Mutating a minibinder against an Escherichia coli DUF4754 family protein

The binder covered a helical surface of the target, a DUF4754 family protein from Escherichia coli, where acidic and neutral polar side chains lay among several isoleucines. All structures and binding outcomes here were computed predictions, and none was measured experimentally.

Target sequence: MNNHYKQLVNLLLERHSFSLAKTNGENKTAADNSLILGLSGLQRAAFCADDSEALTEINELISQMDIDGYIQPYNLAVV

Starting binder, 89 residues: SYIALVKSPGNILLFIVIDDDNVDRVIEEKVEKLSEELNREFPGAEFILRSKPFLVSKDGKIRAHRVAIRVKGADVERVAGFIMLKLLN

A model of the two together, with the target as the first chain:
Amino acid sequence: MNNHYKQLVNLLLERHSFSLAKTNGENKTAADNSLILGLSGLQRAAFCADDSEALTEINELISQMDIDGYIQPYNLAVV
Amino acid sequence: SYIALVKSPGNILLFIVIDDDNVDRVIEEKVEKLSEELNREFPGAEFILRSKPFLVSKDGKIRAHRVAIRVKGADVERVAGFIMLKLLN
Repeated sequence: MNNHYKQLVNLLLERHSFSLAKTNGENKTAADNSLILGLSGLQRAAFCADDSEALTEINELISQMDIDGYIQPYNLAVV
Repeated sequence: SYIALVKSPGNILLFIVIDDDNVDRVIEEKVEKLSEELNREFPGAEFILRSKPFLVSKDGKIRAHRVAIRVKGADVERVAGFIMLKLLN
């Protein structure tokens, strides 16, 4: 998956983390649903672009969130 | 009812759209039955199934569920084909 997708995933994860921190986790269901909607939008974009690598990798991220309750952010900005 | 499936190495996502007032109960029964059928068809494989509401309308009715399936010890292509046969019938 190219770095453009990875950057967008990390932005969604940051928004998700900020949303949870803002409510001390009380909005977990709504925040999780918002994250999944964002990831599903990226998955649809990958599908429309015939980017099968991105499609399958985003599918793994959604599966990890549903099963494990966590997605590890991509390490893109190494000093 | 509409069903879509997306697969990747080791995982399957099912998107199930149901126009029924008892969506949660219907989905739970389908997931339990699917889990039993998967273990029967693919002995020695391991499956983890998680069902989540995916789309909720303005009146609070759940319109779709997402079922995440982690697959270990079986060919995900064969598992996906089996699921489509069972859910379309």

The binder presented four strands to this surface. Its V6, S8, N11 and L13, on the first two strands, covered the stretch from target T56 to S63. Its R50, K52, R66, A68 and R70, on the third and fourth, gathered around target D66, I67 and D68, while binder F54 lay against target I36 and S40. Each variant carried mutations in the binder and was compared with the working design, the best sequence up to that point.

The complex formed with the R66F variant was predicted to be far looser than with the starting design. On the fourth strand, binder R66 had rested against target I36 and formed a salt bridge with target D66. With phenylalanine the binder could not be placed reliably, suggesting that hydrophobic bulk was no substitute for the charged side chain.

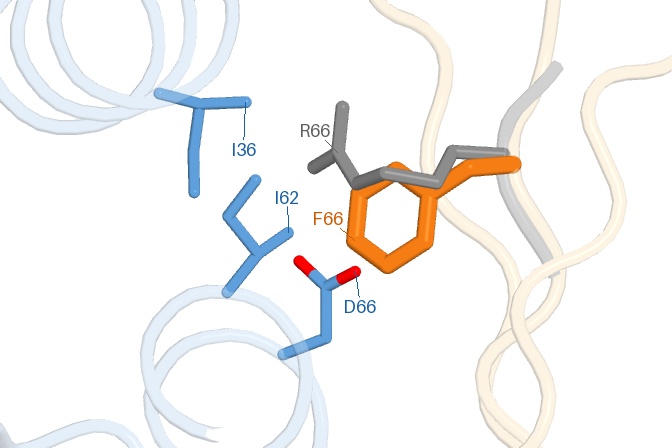
R66F is overlaid on the earlier pose, with the old side chain gray, the new one orange and target I36, I62 and D66 blue. Only one of the repeated predictions is pictured each time, with dashes for its possible hydrogen bonds; some don't hold up in repeat predictions, and the text doesn't count them.

When the binder took on G10R, its predicted engagement with the target was enhanced. The loop glycine had made no lasting contact, whereas arginine formed a backbone hydrogen bond with target E60, and binder N11 gained one too. Replacing a flexible glycine may have steadied the loop while bringing positive charge near an acid. This variant became the working design.

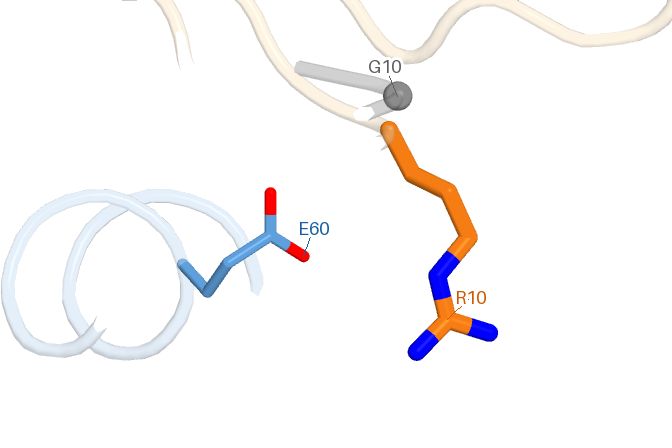
G10R is shown with target E60.

The P9V variant showed reduced binding in the prediction. Binder P9, in the same loop, had packed against target E60. Valine made a backbone hydrogen bond there instead, and binder F54 lost its contact with target I36. The rigid proline ring may have helped position the binder, and it was retained.

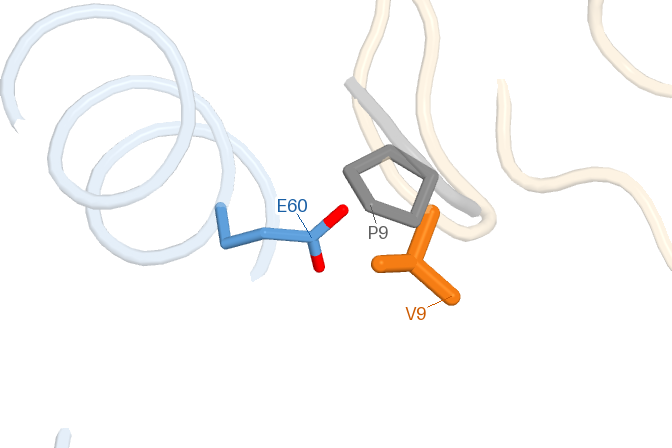
P9V is shown beside target E60.

The complex bearing S8Y was modelled as far looser than that of the working design. On the first strand, binder S8 had nestled against target T56, N59 and E60, hydrogen bonding to N59 and E60. The variant had no dependable binding pose, probably because tyrosine was too large for this close polar fit.

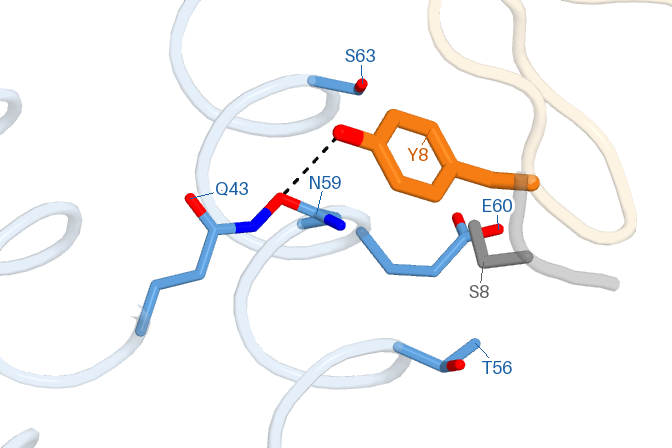
S8Y is shown with target Q43, T56, N59, E60 and S63.

With R66K, predicted engagement was severely impaired. Lysine kept the positive charge, yet no reliable arrangement replaced arginine's packing on target I36 and salt bridge to target D66. Together with the phenylalanine result, this suggested a need for arginine's longer reach or its flat, hydrogen-bonding guanidinium group.

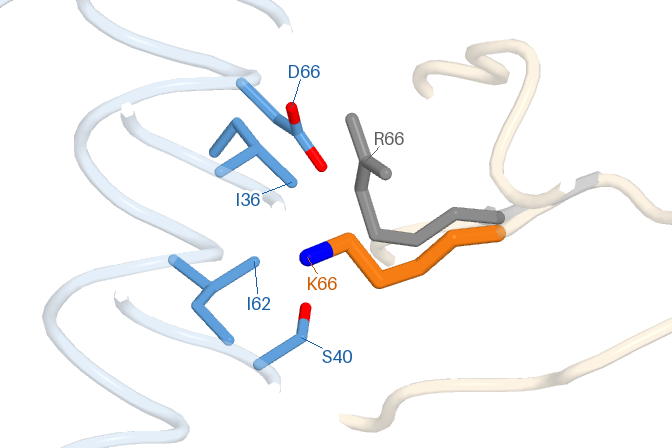
R66K is overlaid on the earlier pose with target I36, S40, I62 and D66.

The V6I+F54M variant showed improved predicted binding. On the first strand, isoleucine kept valine's packing and backbone hydrogen bond with target N59. On the third, methionine gave up phenylalanine's contacts with target I36 and S40 and found no steady replacement. These contacts did not explain the gain, and neither mutation could be credited alone. Both entered the working design.

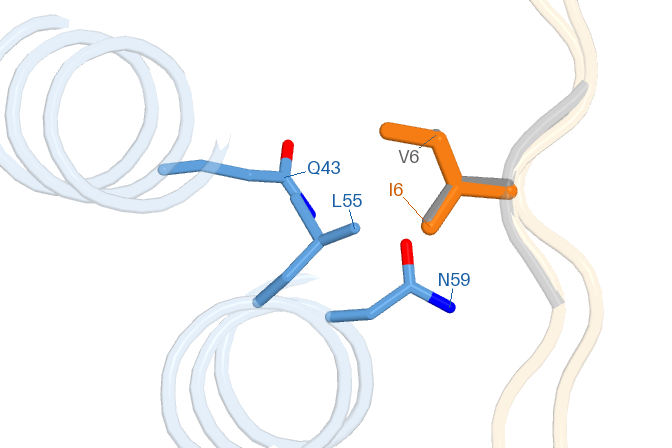
V6I is shown with target Q43, L55 and N59.

The complex bearing M54Q was predicted to be about as tight as that of the working design. Where methionine had made no consistent contact, glutamine grazed target I36 and S40, and binder R66 added packing against target D66. The position seemed to tolerate either side chain, and methionine stayed.

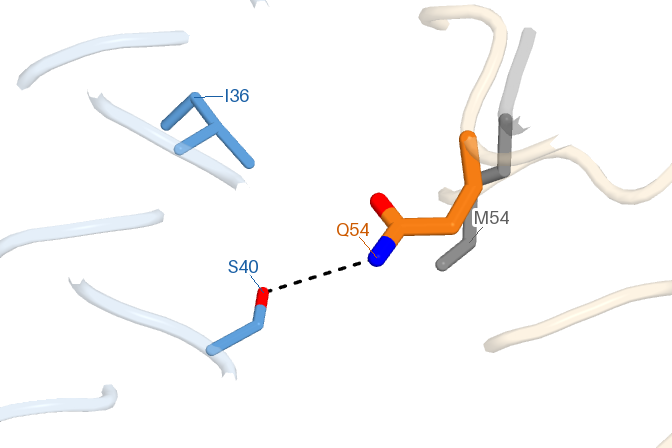
M54Q is shown near target I36 and S40.

When the binder took on the reversion R10G, its computed engagement was greatly impaired. By this stage, binder R10 had a salt bridge to target E60 as well as its backbone hydrogen bond. Glycine lost both, and E60 also lost the packing of binder P9 and the backbone hydrogen bond with binder N11. This supported the idea that arginine organized the surrounding loop.

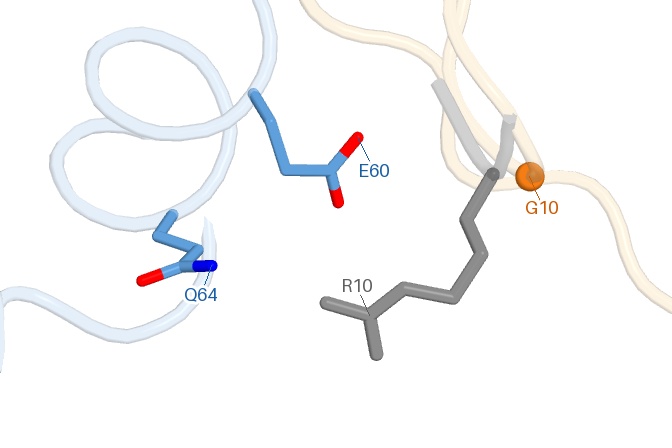
R10G is shown with target E60 and Q64.

The S8Y+F15Q variant showed greatly reduced predicted binding. No trustworthy pose remained to replace the serine's contacts with target T56, N59 and E60. Binder F15, on the second strand, had made no steady target contact. S8Y had already been damaging alone and might have accounted for the loss, leaving the effect of F15Q unknown.

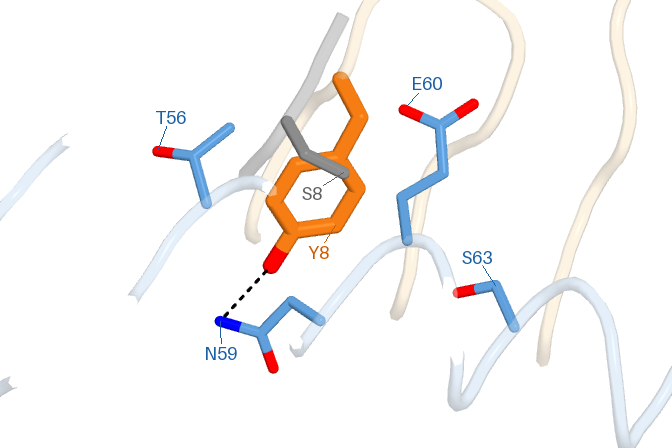
S8Y is shown with target T56, N59, E60 and S63.

The complex bearing P9K was expected to be looser than that of the working design. Like valine, lysine exchanged the loop proline's packing against target E60 for a backbone hydrogen bond. Even a positive charge near this acid did not compensate, again pointing to the shape or rigidity of proline.

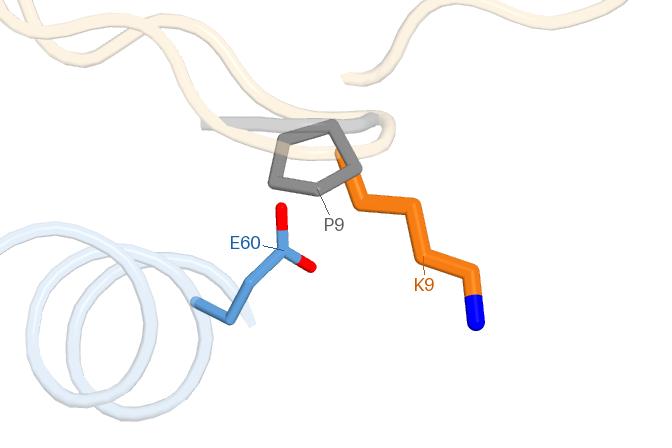
P9K is shown beside target E60.

With I16G, the binder's modelled engagement was enhanced. Neither isoleucine nor glycine at this second-strand position made lasting contact with the target, so the contacts offered no explanation. Glycine usually destabilizes a strand, which made this a poor basis for a general rule. I16G joined G10R and V6I+F54M in the working design.

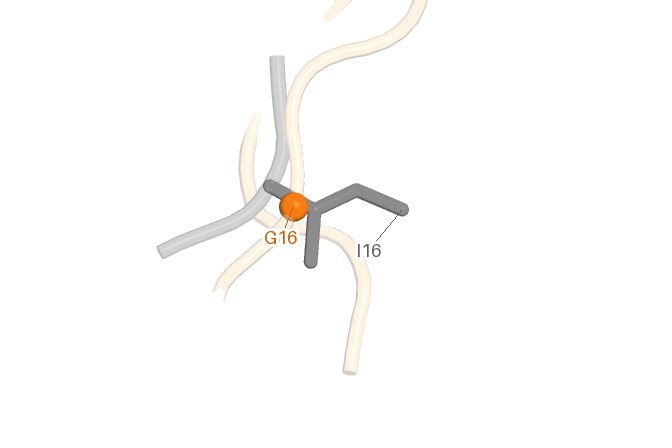
I16G is shown with no target residue close enough to draw.

The I6V+K52D variant showed sharply reduced binding in the prediction and could not be placed with confidence. Binder I6 had packed against target Q43 and N59, with a backbone hydrogen bond to N59, while binder K52 on the third strand had lain against target D66. Valine had supported a bound pose earlier, so repulsion between the new aspartate and target D66 was a plausible cause, though it was not isolated.

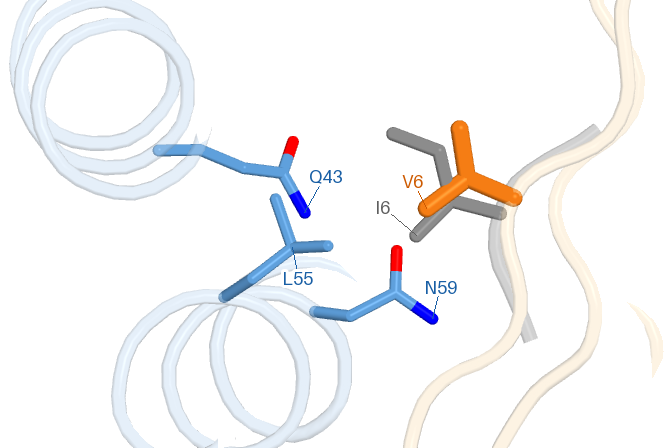
I6V is overlaid on the earlier pose with target Q43, L55 and N59.

The complex bearing R50E was computed to be far looser than that of the working design. Binder R50, on the third strand, had leaned on target D66 and I67, and with glutamate no credible pose emerged. The reversed charge probably suited this region poorly, since target I67 was flanked by the acidic D66 and D68.

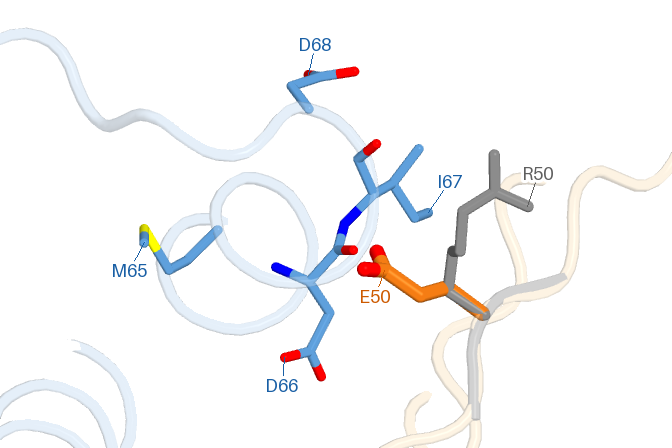
R50E is overlaid on the earlier pose with target M65, D66, I67 and D68.

When the binder took on N11W+R70D, predicted engagement was heavily impaired and its placement became uncertain. On the second strand, binder N11 had hydrogen bonded to target E60 and packed against E60 and S63. On the fourth, binder R70 had rested on target I67 and formed a salt bridge with target D68. Crowding by tryptophan, repulsion by aspartate or both could have been responsible.

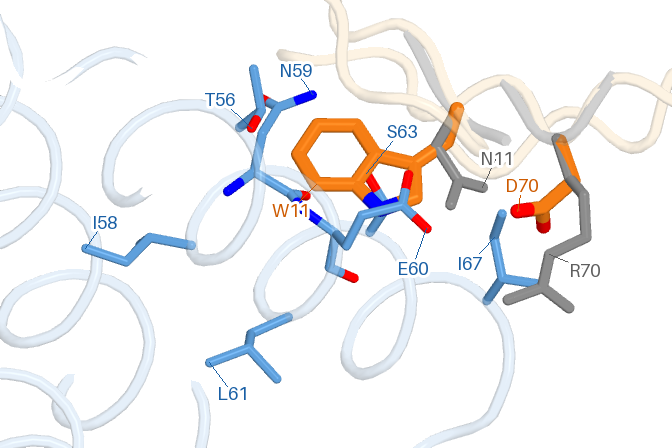
N11W+R70D is overlaid on the earlier pose with target T56, I58, N59, E60, L61, S63 and I67.

The S8M+N11Y variant showed much weaker predicted binding, with no dependable pose. Binder S8 had hydrogen bonded to target N59 and E60, and binder N11 to E60. Larger side chains probably disrupted this compact polar network, although their separate effects could not be told apart.

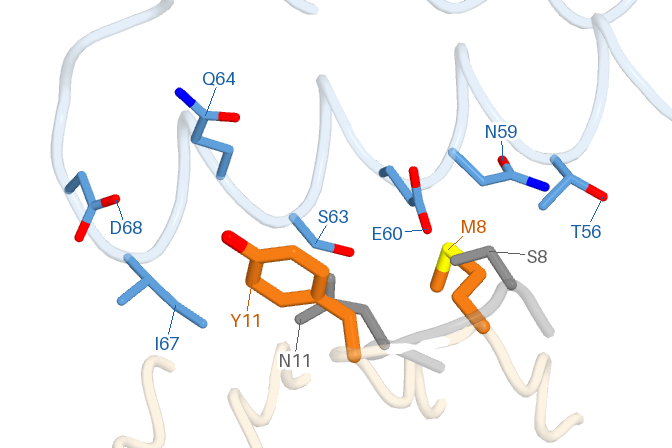
S8M+N11Y is shown with target T56, N59, E60, S63, Q64, I67 and D68.

The complex bearing L13R+I69F was predicted to be far looser, and its geometry was unresolved. Binder L13 on the second strand had packed against target N59 and I62, whereas binder I69 on the fourth had only brushed target I67. Burying a charge beside target I62 may have been costly, but the larger phenylalanine could also have disturbed the binder.

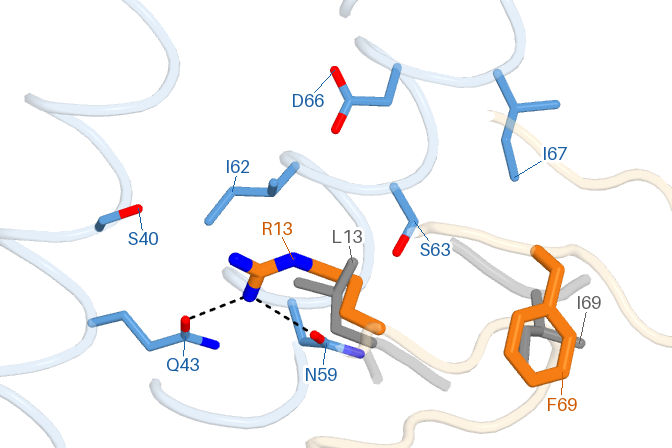
L13R+I69F is shown with target S40, Q43, N59, I62, S63, D66 and I67.

With N11T+I12V, both on the second strand, modelled engagement was greatly impaired. Threonine retained asparagine's kinds of contact with target E60 and S63 and added a hydrogen bond to S63. Binder position 12 made no steady contact before or after. The contacts did not account for the loss, which could not be assigned to either mutation.

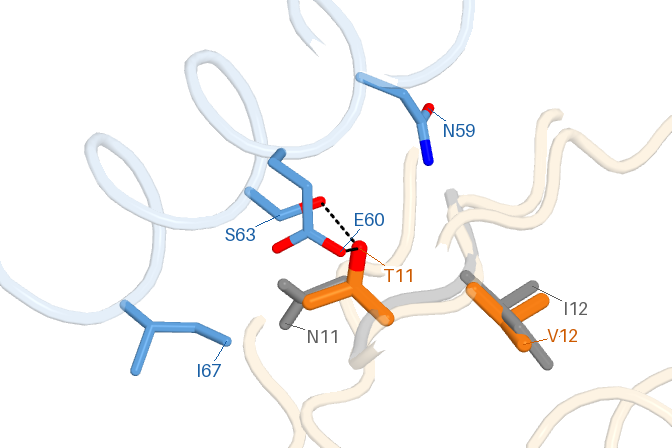
N11T+I12V is shown with target N59, E60, S63 and I67.

The best design overall carried V6I+G10R+I16G+F54M. It had a confidently modelled interface and was predicted to bind far better than the starting design.

Final binder: SYIALIKSPRNILLFGVIDDDNVDRVIEEKVEKLSEELNREFPGAEFILRSKPMLVSKDGKIRAHRVAIRVKGADVERVAGFIMLKLLN

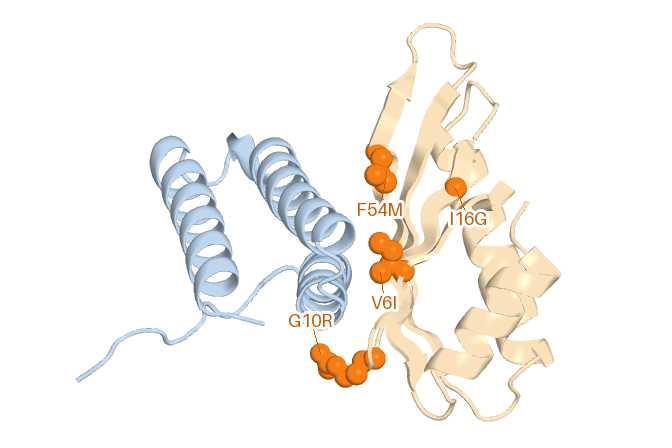
The final complex is shown with the target pale blue, the binder pale orange and the side chains changed by V6I+G10R+I16G+F54M as orange spheres.

Around target N59 and E60, the predictions favored a close polar fit: a small hydrogen-bonding serine at binder position 8, proline at 9, arginine at 10 and asparagine at 11. Aliphatic side chains bordered this patch, with binder I6 against target Q43 and N59 and binder L13 against target N59 and I62. Around target D66, I67 and D68, they favored long, positive side chains at binder positions 50, 52, 66 and 70, with arginine preferred over lysine at 66. The small binder A68 also packed there but was never varied. Evidence for binder positions 6, 11, 13, 52 and 70 came only from paired mutations and was less certain. Binder position 54 accepted methionine or glutamine, and the preference for glycine at 16 remained unexplained.

The predictions disfavored variants that put bulky residues at binder positions 8 or 11, replaced the loop's proline or arginine, charged position 13, or set acids against the target's aspartates. An added hydrogen bond was not enough by itself to signal tighter predicted binding.